Student: An arginine in one of the target's loops lies within reach of several binder residues at once. The target is a phosphomannose isomerase type II C-terminal cupin domain from Anthocerotibacteraceae, and the binder is a nanobody.

Target sequence: MPESEAQEVQKFYGSSTILESGKRYRINRVVLEPGRRIMAQLHYHRSEHWIVVTGTIRVECDEKVVLVHEGQSTFVPRCTRHRVENPGKVPAVVIEVQSGEYLNEEDVVRFPEVGELNPGDNPLSHP

Starting nanobody: QVQLVESGGGSVQAGGSLRLSCAASGTTDKIKVYGWFRQAPGKEREGVAALNRKSGSTYYADSVKGRFTVSLDNAKNTVYLQMNSLKPEDTALYYCAALPGSGKLTLEPEYYDYWGQGTQVTVSA

In silico complex, binder last:
Amino acid sequence: MPESEAQEVQKFYGSSTILESGKRYRINRVVLEPGRRIMAQLHYHRSEHWIVVTGTIRVECDEKVVLVHEGQSTFVPRCTRHRVENPGKVPAVVIEVQSGEYLNEEDVVRFPEVGELNPGDNPLSHP
Amino acid sequence: QVQLVESGGGSVQAGGSLRLSCAASGTTDKIKVYGWFRQAPGKEREGVAALNRKSGSTYYADSVKGRFTVSLDNAKNTVYLQMNSLKPEDTALYYCAALPGSGKLTLEPEYYDYWGQGTQVTVSA
């Protein structure tokens, strides 16, 4: 379903745009502004493939840390804690392919950084 | 998708009042928490107030308690921030934000999935 399309949604880290949705997949264009990050999180019912178009992202998957440069990609299995950030000085543009049986945005568990956020927040809390 | 549009910003003298509005559209039935944030020049964006859409529960930053009130008109999908007893340090760009995935009352901006473009509030001495 096309429309006026590719409606860009403002995020704290930059922006996200749904390019296409199917029964078991969703393709997003994600822009991470310099120095910004997507909070550490995991999903029970989806995996993610991150393909870098411009710039560089730093991806932490559990205890592994990789830099993913322009033209490269990385895979995040479901149920895997991951954190995505732009350590560079220019916006990072990334294509994210979500795959799974349940792609609702409620399928997320977040892990905020201790001491950087409200200390009372439970990183595993999900009301 | 959710769209948020703030309005009601402006200039006032210290001690004055302003009421900000945030009109939400799109899949607004999915929103669980609304938040108000602000960013002054050279400072980090900070949480001001949060409201749980279902329960009506609210949470405020210490710096605005007793002076600011967040409220919701569910029929209009519009959240308000009533700002009384304004001070020059309240000068900032004010943002509305929405959180669809969790009912957690949080002032941490990274939790919020949807953001408006902001409305400027300027408080002169």

How do they meet?

Tutor: All structures and binding outcomes here are computed predictions, not experimental measurements. Numbering each chain sequentially, that arginine is target Arg110. In the binder's CDR3 loop, Tyr111 lies against it and Asp113 forms a salt bridge with it. Binder Arg45, Pro109, Glu110 and Trp115 gather around target Phe12.

Student: The first design combines Pro109Ile, Tyr111Asp and Asp113Glu. On the target, the proline touches Phe12, the tyrosine Met39, Arg110 and Pro112, and the aspartate Lys11 and Arg110. What is the net effect?

Tutor: A large predicted loss in binding, with no reliable pose. Putting a charge against the target's methionine and proline may be costly, but the three mutations cannot be separated.

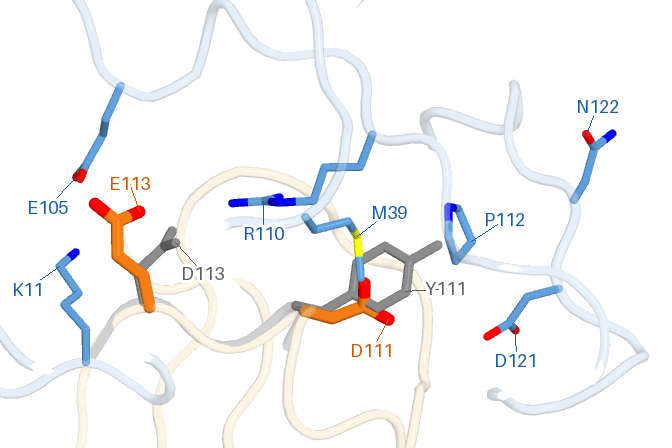
Asp113Glu and Tyr111Asp laid onto the starting pose, with old side chains gray, new ones orange and target residues, including Lys11, Met39 and Arg110, blue. Here and below, any dashes link polar atoms that lie close in one sampled model; only those that persist from model to model count as bonds in the text.

Student: Back on the starting design, take Leu99Tyr, Gly101Pro and Glu110Gly. The leucine grazes target Arg110, and the glycine target Glu106 and His126. The glutamate touches target Phe12 and Met39 and pairs with Arg37. Which way does binding move?

Tutor: Downward, in the prediction, and the binder's placement becomes uncertain. Glycine cannot keep the salt bridge, which may contribute.

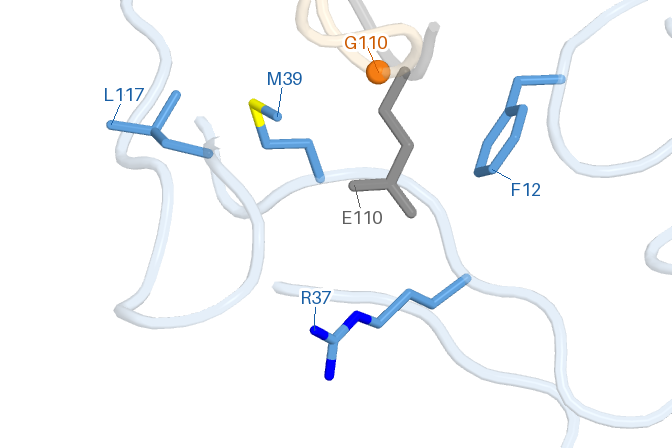
Glu110Gly beside target Phe12, Arg37 and Met39.

Student: How do Thr106Val, Glu108Ile and Tyr111Trp rate for affinity? The threonine brushes target Asp121, and the glutamate target Met39, Glu116 and Asp121. The tyrosine rests on target Met39, Arg110 and Pro112.

Tutor: Strongly positive, as modelled, so this becomes the current lead. Binder Trp111 keeps the tyrosine's partners and adds a backbone hydrogen bond to target Arg110. Binder Ile108 settles against target Glu116, and binder Glu110 against target Arg37, while the valine remains marginal. A broader ring and one less acid near acidic neighbours could both help.

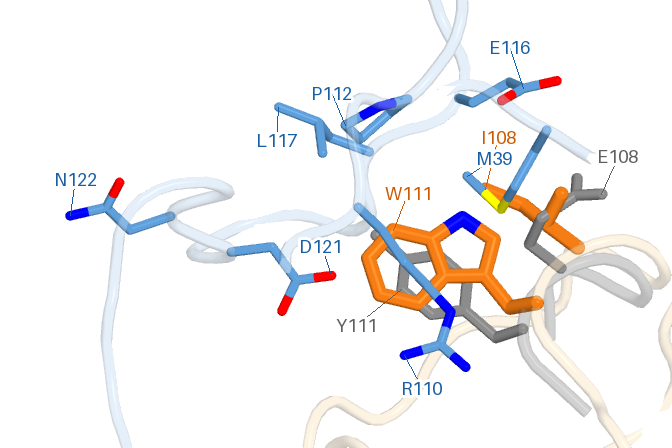
Tyr111Trp and Glu108Ile among target Met39, Arg110, Pro112 and Glu116.

Student: Binder Ile108 now touches target Glu116. Would reversing that mutation alone, Ile108Glu, leave binding unaffected?

Tutor: No, predicted binding drops. The glutamate still touches target Glu116, probably an uncomfortable meeting of like charges. Isoleucine therefore contributes to the current lead, and stays.

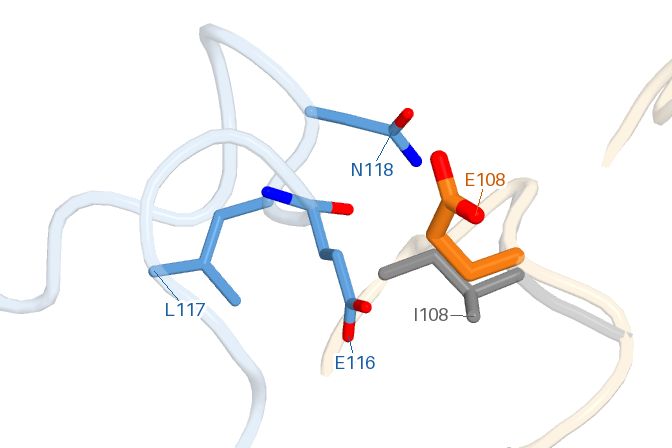
Ile108Glu near target Glu116, Leu117 and Asn118.

Student: Next come Lys32Arg, Val106Pro and Pro109Arg. The CDR1 lysine has no consistent partner, the valine skims target Asp121, and the proline meets target Phe12. Harmful or helpful?

Tutor: Very harmful, by prediction, and no dependable pose emerges. Arginine may suit the phenyl ring poorly, or the new proline may distort the loop.

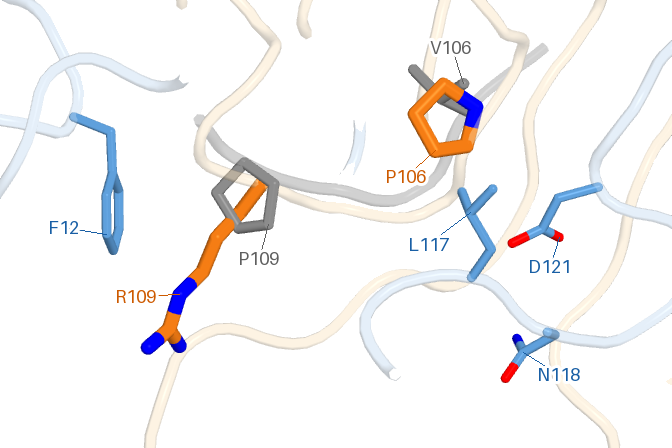
Pro109Arg and Val106Pro with target Phe12, Leu117 and Asp121.

Student: Are Ile108Asp, Glu110Asp and Trp111Tyr together an upgrade? On the target, the isoleucine contacts Glu116, the glutamate Phe12, Arg37 and Met39, and the tryptophan Met39, Arg110 and Pro112.

Tutor: No, they are a large predicted downgrade, without a trustworthy pose. Returning an acid to binder position 108 while shrinking two contacting side chains plausibly compounds the cost.

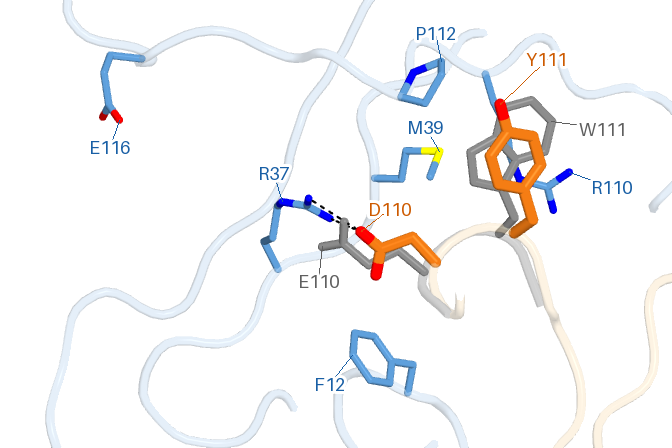
Glu110Asp and Trp111Tyr facing target Phe12, Arg37, Met39 and Arg110.

Student: What is the net effect of Trp111Asp alone, replacing the ring that covers target Met39, Arg110 and Pro112?

Tutor: A large loss in computed binding, with the pose unresolved. Aspartate might seem a natural partner for arginine, but this patch appears to prefer broad packing to a small charged group.

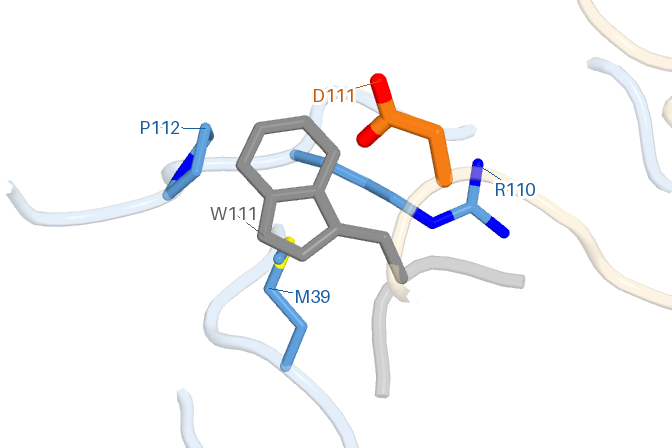
Trp111Asp against target Met39, Arg110 and Pro112.

Student: Consider Leu99Ala, Gly101Glu and Asp113Asn. The leucine brushes target Arg110, and the glycine target Glu106, Val108 and Arg110. The aspartate bonds to target Lys11 and Arg110, close to Glu105. Which direction does binding take?

Tutor: Steeply downward, as predicted, leaving no pose to interpret. Losing a salt bridge and adding an acid near target Glu106 are both possible causes.

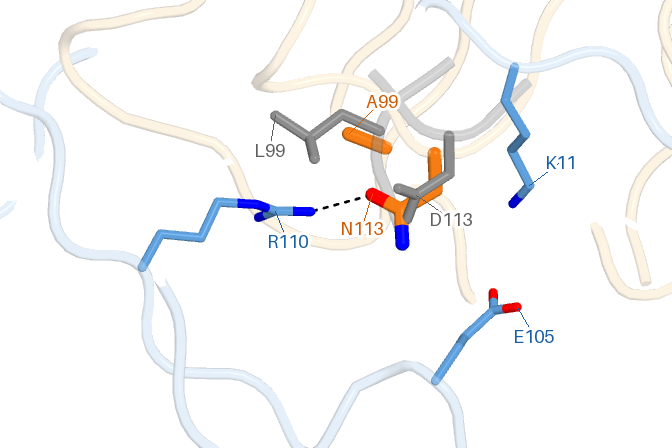
Asp113Asn and Leu99Ala near target Lys11, Glu105 and Arg110.

Student: Binder Pro109 sits against target Phe12. Is Pro109Met positive, negative or null for affinity?

Tutor: Negative, the prediction says. Methionine still reaches that ring, and new contacts include a salt bridge from binder Lys104 to target Asp121. However, binder Arg45 leaves target Phe12, and binder Glu110 loses its packing and salt bridge with target Arg37. Proline's rigidity probably helps position its neighbours.

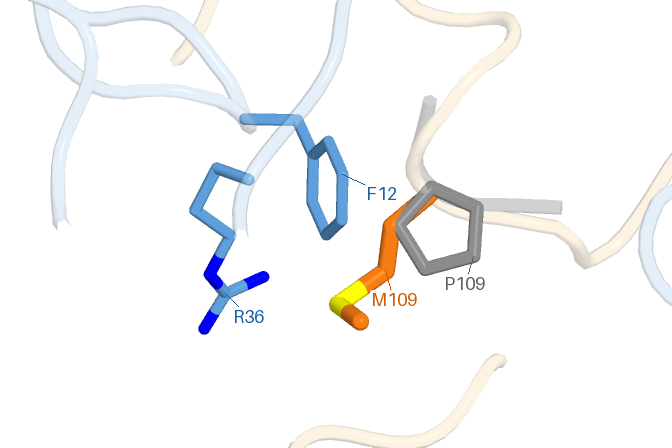
Pro109Met with target Phe12 and Arg36.

Student: Binder Asp113 pairs with target Arg110, lies near target Glu105 and hydrogen-bonds through its backbone to target Lys11. Would Asp113Gly leave binding unchanged?

Tutor: No, binding is expected to fall. The backbone bond survives and binder Ile108 gains target Leu117, but the salt bridge disappears. That attraction seems to outweigh any repulsion from target Glu105.

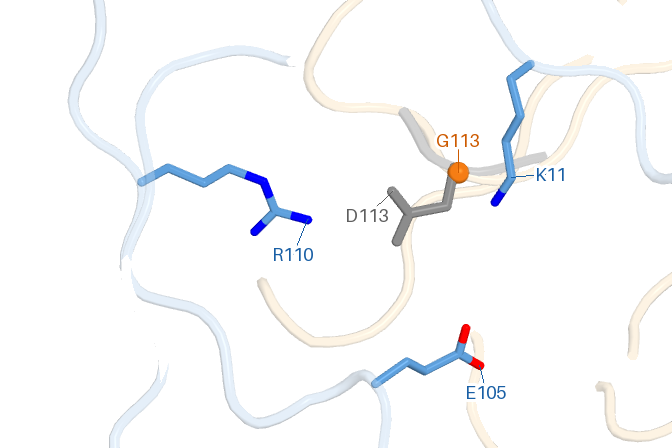
Asp113Gly beside target Lys11, Glu105 and Arg110.

Student: Binder Pro100, early in CDR3, leans on target Glu105. Is Pro100Phe harmful or helpful?

Tutor: Helpful, by prediction, and it joins the current lead. Phenylalanine keeps that contact, and its backbone hydrogen-bonds to target Arg110. Binder Lys30 gains a salt bridge with target Glu106, while binder Asp113 is no longer close to target Glu105. The benefit may come from the loop resettling as much as from the ring.

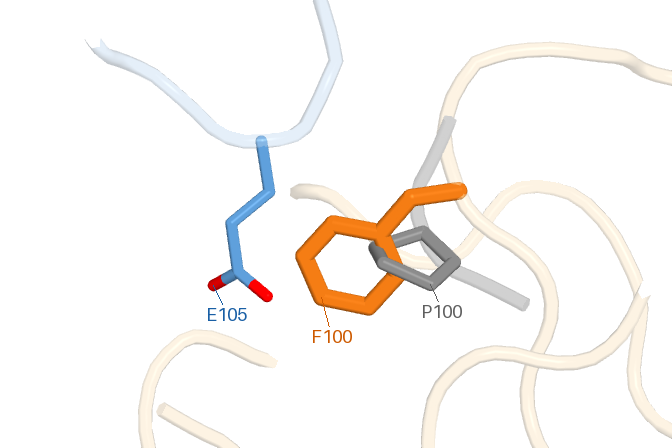
Pro100Phe next to target Glu105.

Student: Do Lys104Phe, Glu110Asp and Trp111Ala upgrade that lead? On the target, the lysine contacts Asn122 and Pro123, the glutamate Phe12, Arg37 and Met39, and the tryptophan Met39, Arg110, Pro112 and Leu117.

Tutor: No, it is a predicted downgrade, and the pose shifts. The phenylalanine finds target Ser125, and the aspartate keeps the salt bridge but loses target Met39. Alanine retains only the backbone bond to target Arg110. New contacts elsewhere, such as binder Ser102 with target Val108, apparently cannot repay the lost packing.

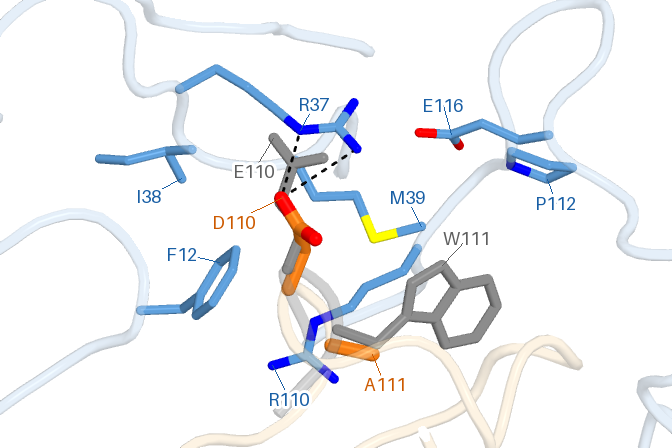
Glu110Asp and Trp111Ala among target Phe12, Arg37, Met39 and Arg110.

Student: Now Lys30Gln, Gly101Tyr and Ser102Thr. The CDR1 lysine pairs with target Glu106, the glycine skims target Glu106, Val108, Arg110 and His126, and the serine grazes that arginine. What is the net effect?

Tutor: A large loss in modelled binding. Tyrosine lies along target Val108, Val109 and Arg110, bonding to the arginine's backbone. But the binder shifts, the lysine's salt bridge goes, and binder Phe100 and Lys104 lose their hydrogen bonds. Filling the space beside glycine may displace better contacts.

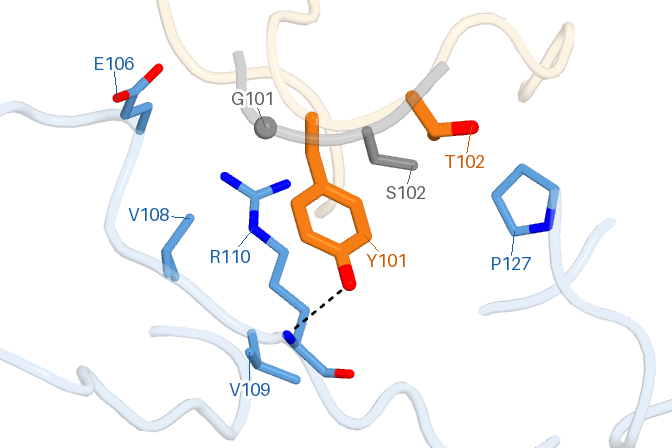
Gly101Tyr and Ser102Thr alongside target Glu106, Val108, Val109 and Arg110.

Student: Which way does binding go with Leu99Arg, Phe100Leu and Ile108Phe? The leucine lightly contacts target Arg110, the phenylalanine meets target Glu105 and Arg110, and the isoleucine target Glu116.

Tutor: Sharply downward, as computed. Binder Phe108 spreads over target Glu116, Leu117 and Asn118, but binder Arg99 puts a positive charge beside target Arg110, and binder Leu100 lacks the backbone bond to it. Binder Lys30 also loses its salt bridge. Repulsion and lost polar contacts may outweigh the extra packing.

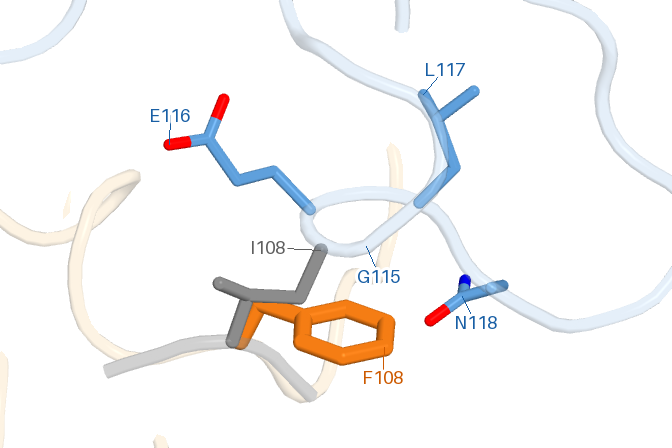
Ile108Phe near target Glu116, Leu117 and Asn118.

Student: How do Tyr59Thr, Gly101Glu and Ile108His rate? The CDR2 tyrosine brushes target Asn118, the glycine target Glu106, Val108, Arg110 and His126, and the isoleucine rests on target Glu116.

Tutor: Strongly negative for predicted affinity. Threonine has no lasting contact, glutamate meets target Val108, and histidine touches target Glu116 and Leu117, bonding to the latter's backbone. Binder Phe100 and Lys104 again lose their hydrogen bonds. The loop may need glycine's small size or flexibility, though this design cannot isolate that.

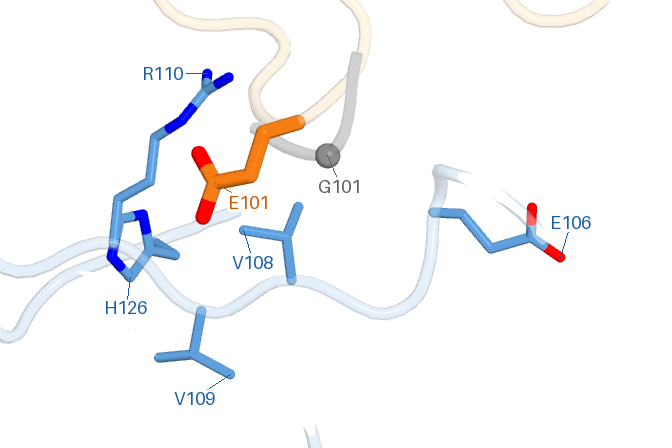
Gly101Glu among target Glu106, Val108, Arg110 and His126.

Student: Would Lys30Arg, Ser102Asn and Tyr114Phe leave binding unaffected? The lysine pairs with target Glu106, the serine skims target Arg110, and the tyrosine touches target Val9 and Glu105, hydrogen-bonding to the latter.

Tutor: No, predicted binding drops. Arginine keeps the salt bridge and asparagine stays peripheral, but phenylalanine holds only target Val9. The missing hydroxyl is a plausible cause, although binder Lys104 also loses its bond to target Asn122.

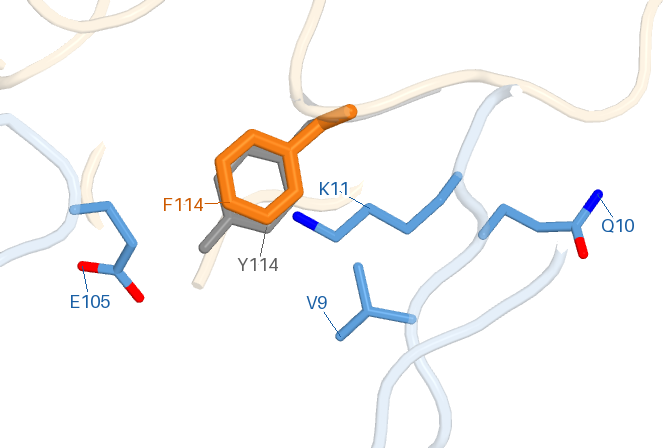
Tyr114Phe with target Val9, Gln10, Lys11 and Glu105.

Student: Which design comes out best overall?

Tutor: The one carrying Pro100Phe, Thr106Val, Glu108Ile and Tyr111Trp. It is predicted to bind far better than the start, with a confidently modelled interface.

Final sequence: QVQLVESGGGSVQAGGSLRLSCAASGTTDKIKVYGWFRQAPGKEREGVAALNRKSGSTYYADSVKGRFTVSLDNAKNTVYLQMNSLKPEDTALYYCAALFGSGKLVLIPEWYDYWGQGTQVTVSA

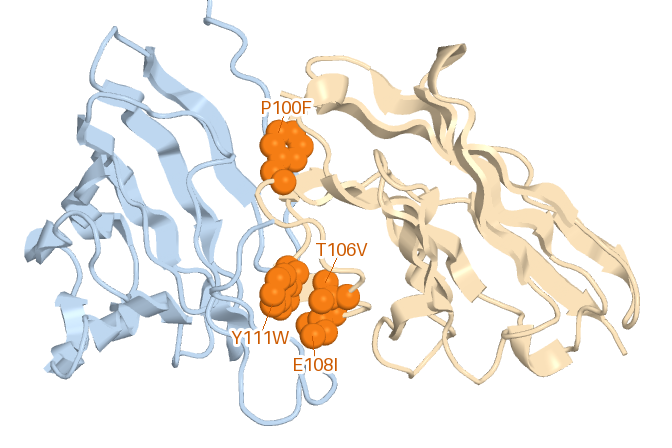
The whole final complex, with the target pale blue, the binder pale orange and side chains that differ from the start as orange spheres.

Student: So what does this target want from a binder?

Tutor: The predictions favor a CDR3 that engages target Arg110 in several ways: a broad aromatic at binder position 111, which also covers target Met39 and Pro112, aspartate at 113 for the salt bridge, and phenylalanine at 100, with its backbone hydrogen bond. They also favor uncharged isoleucine at 108 beside target Glu116, and rigid proline at 109 against target Phe12. Single mutations support each choice.

With less certainty, since these changed only in combinations, they favor keeping binder Gly101 small, Glu110 paired with target Arg37, a positive charge at 30 facing target Glu106, and the Tyr114 hydroxyl on target Glu105. They argue against acids at binder positions 108 and 111, possibly a positive charge at 99, and larger side chains that gain contacts at the expense of existing salt bridges and hydrogen bonds.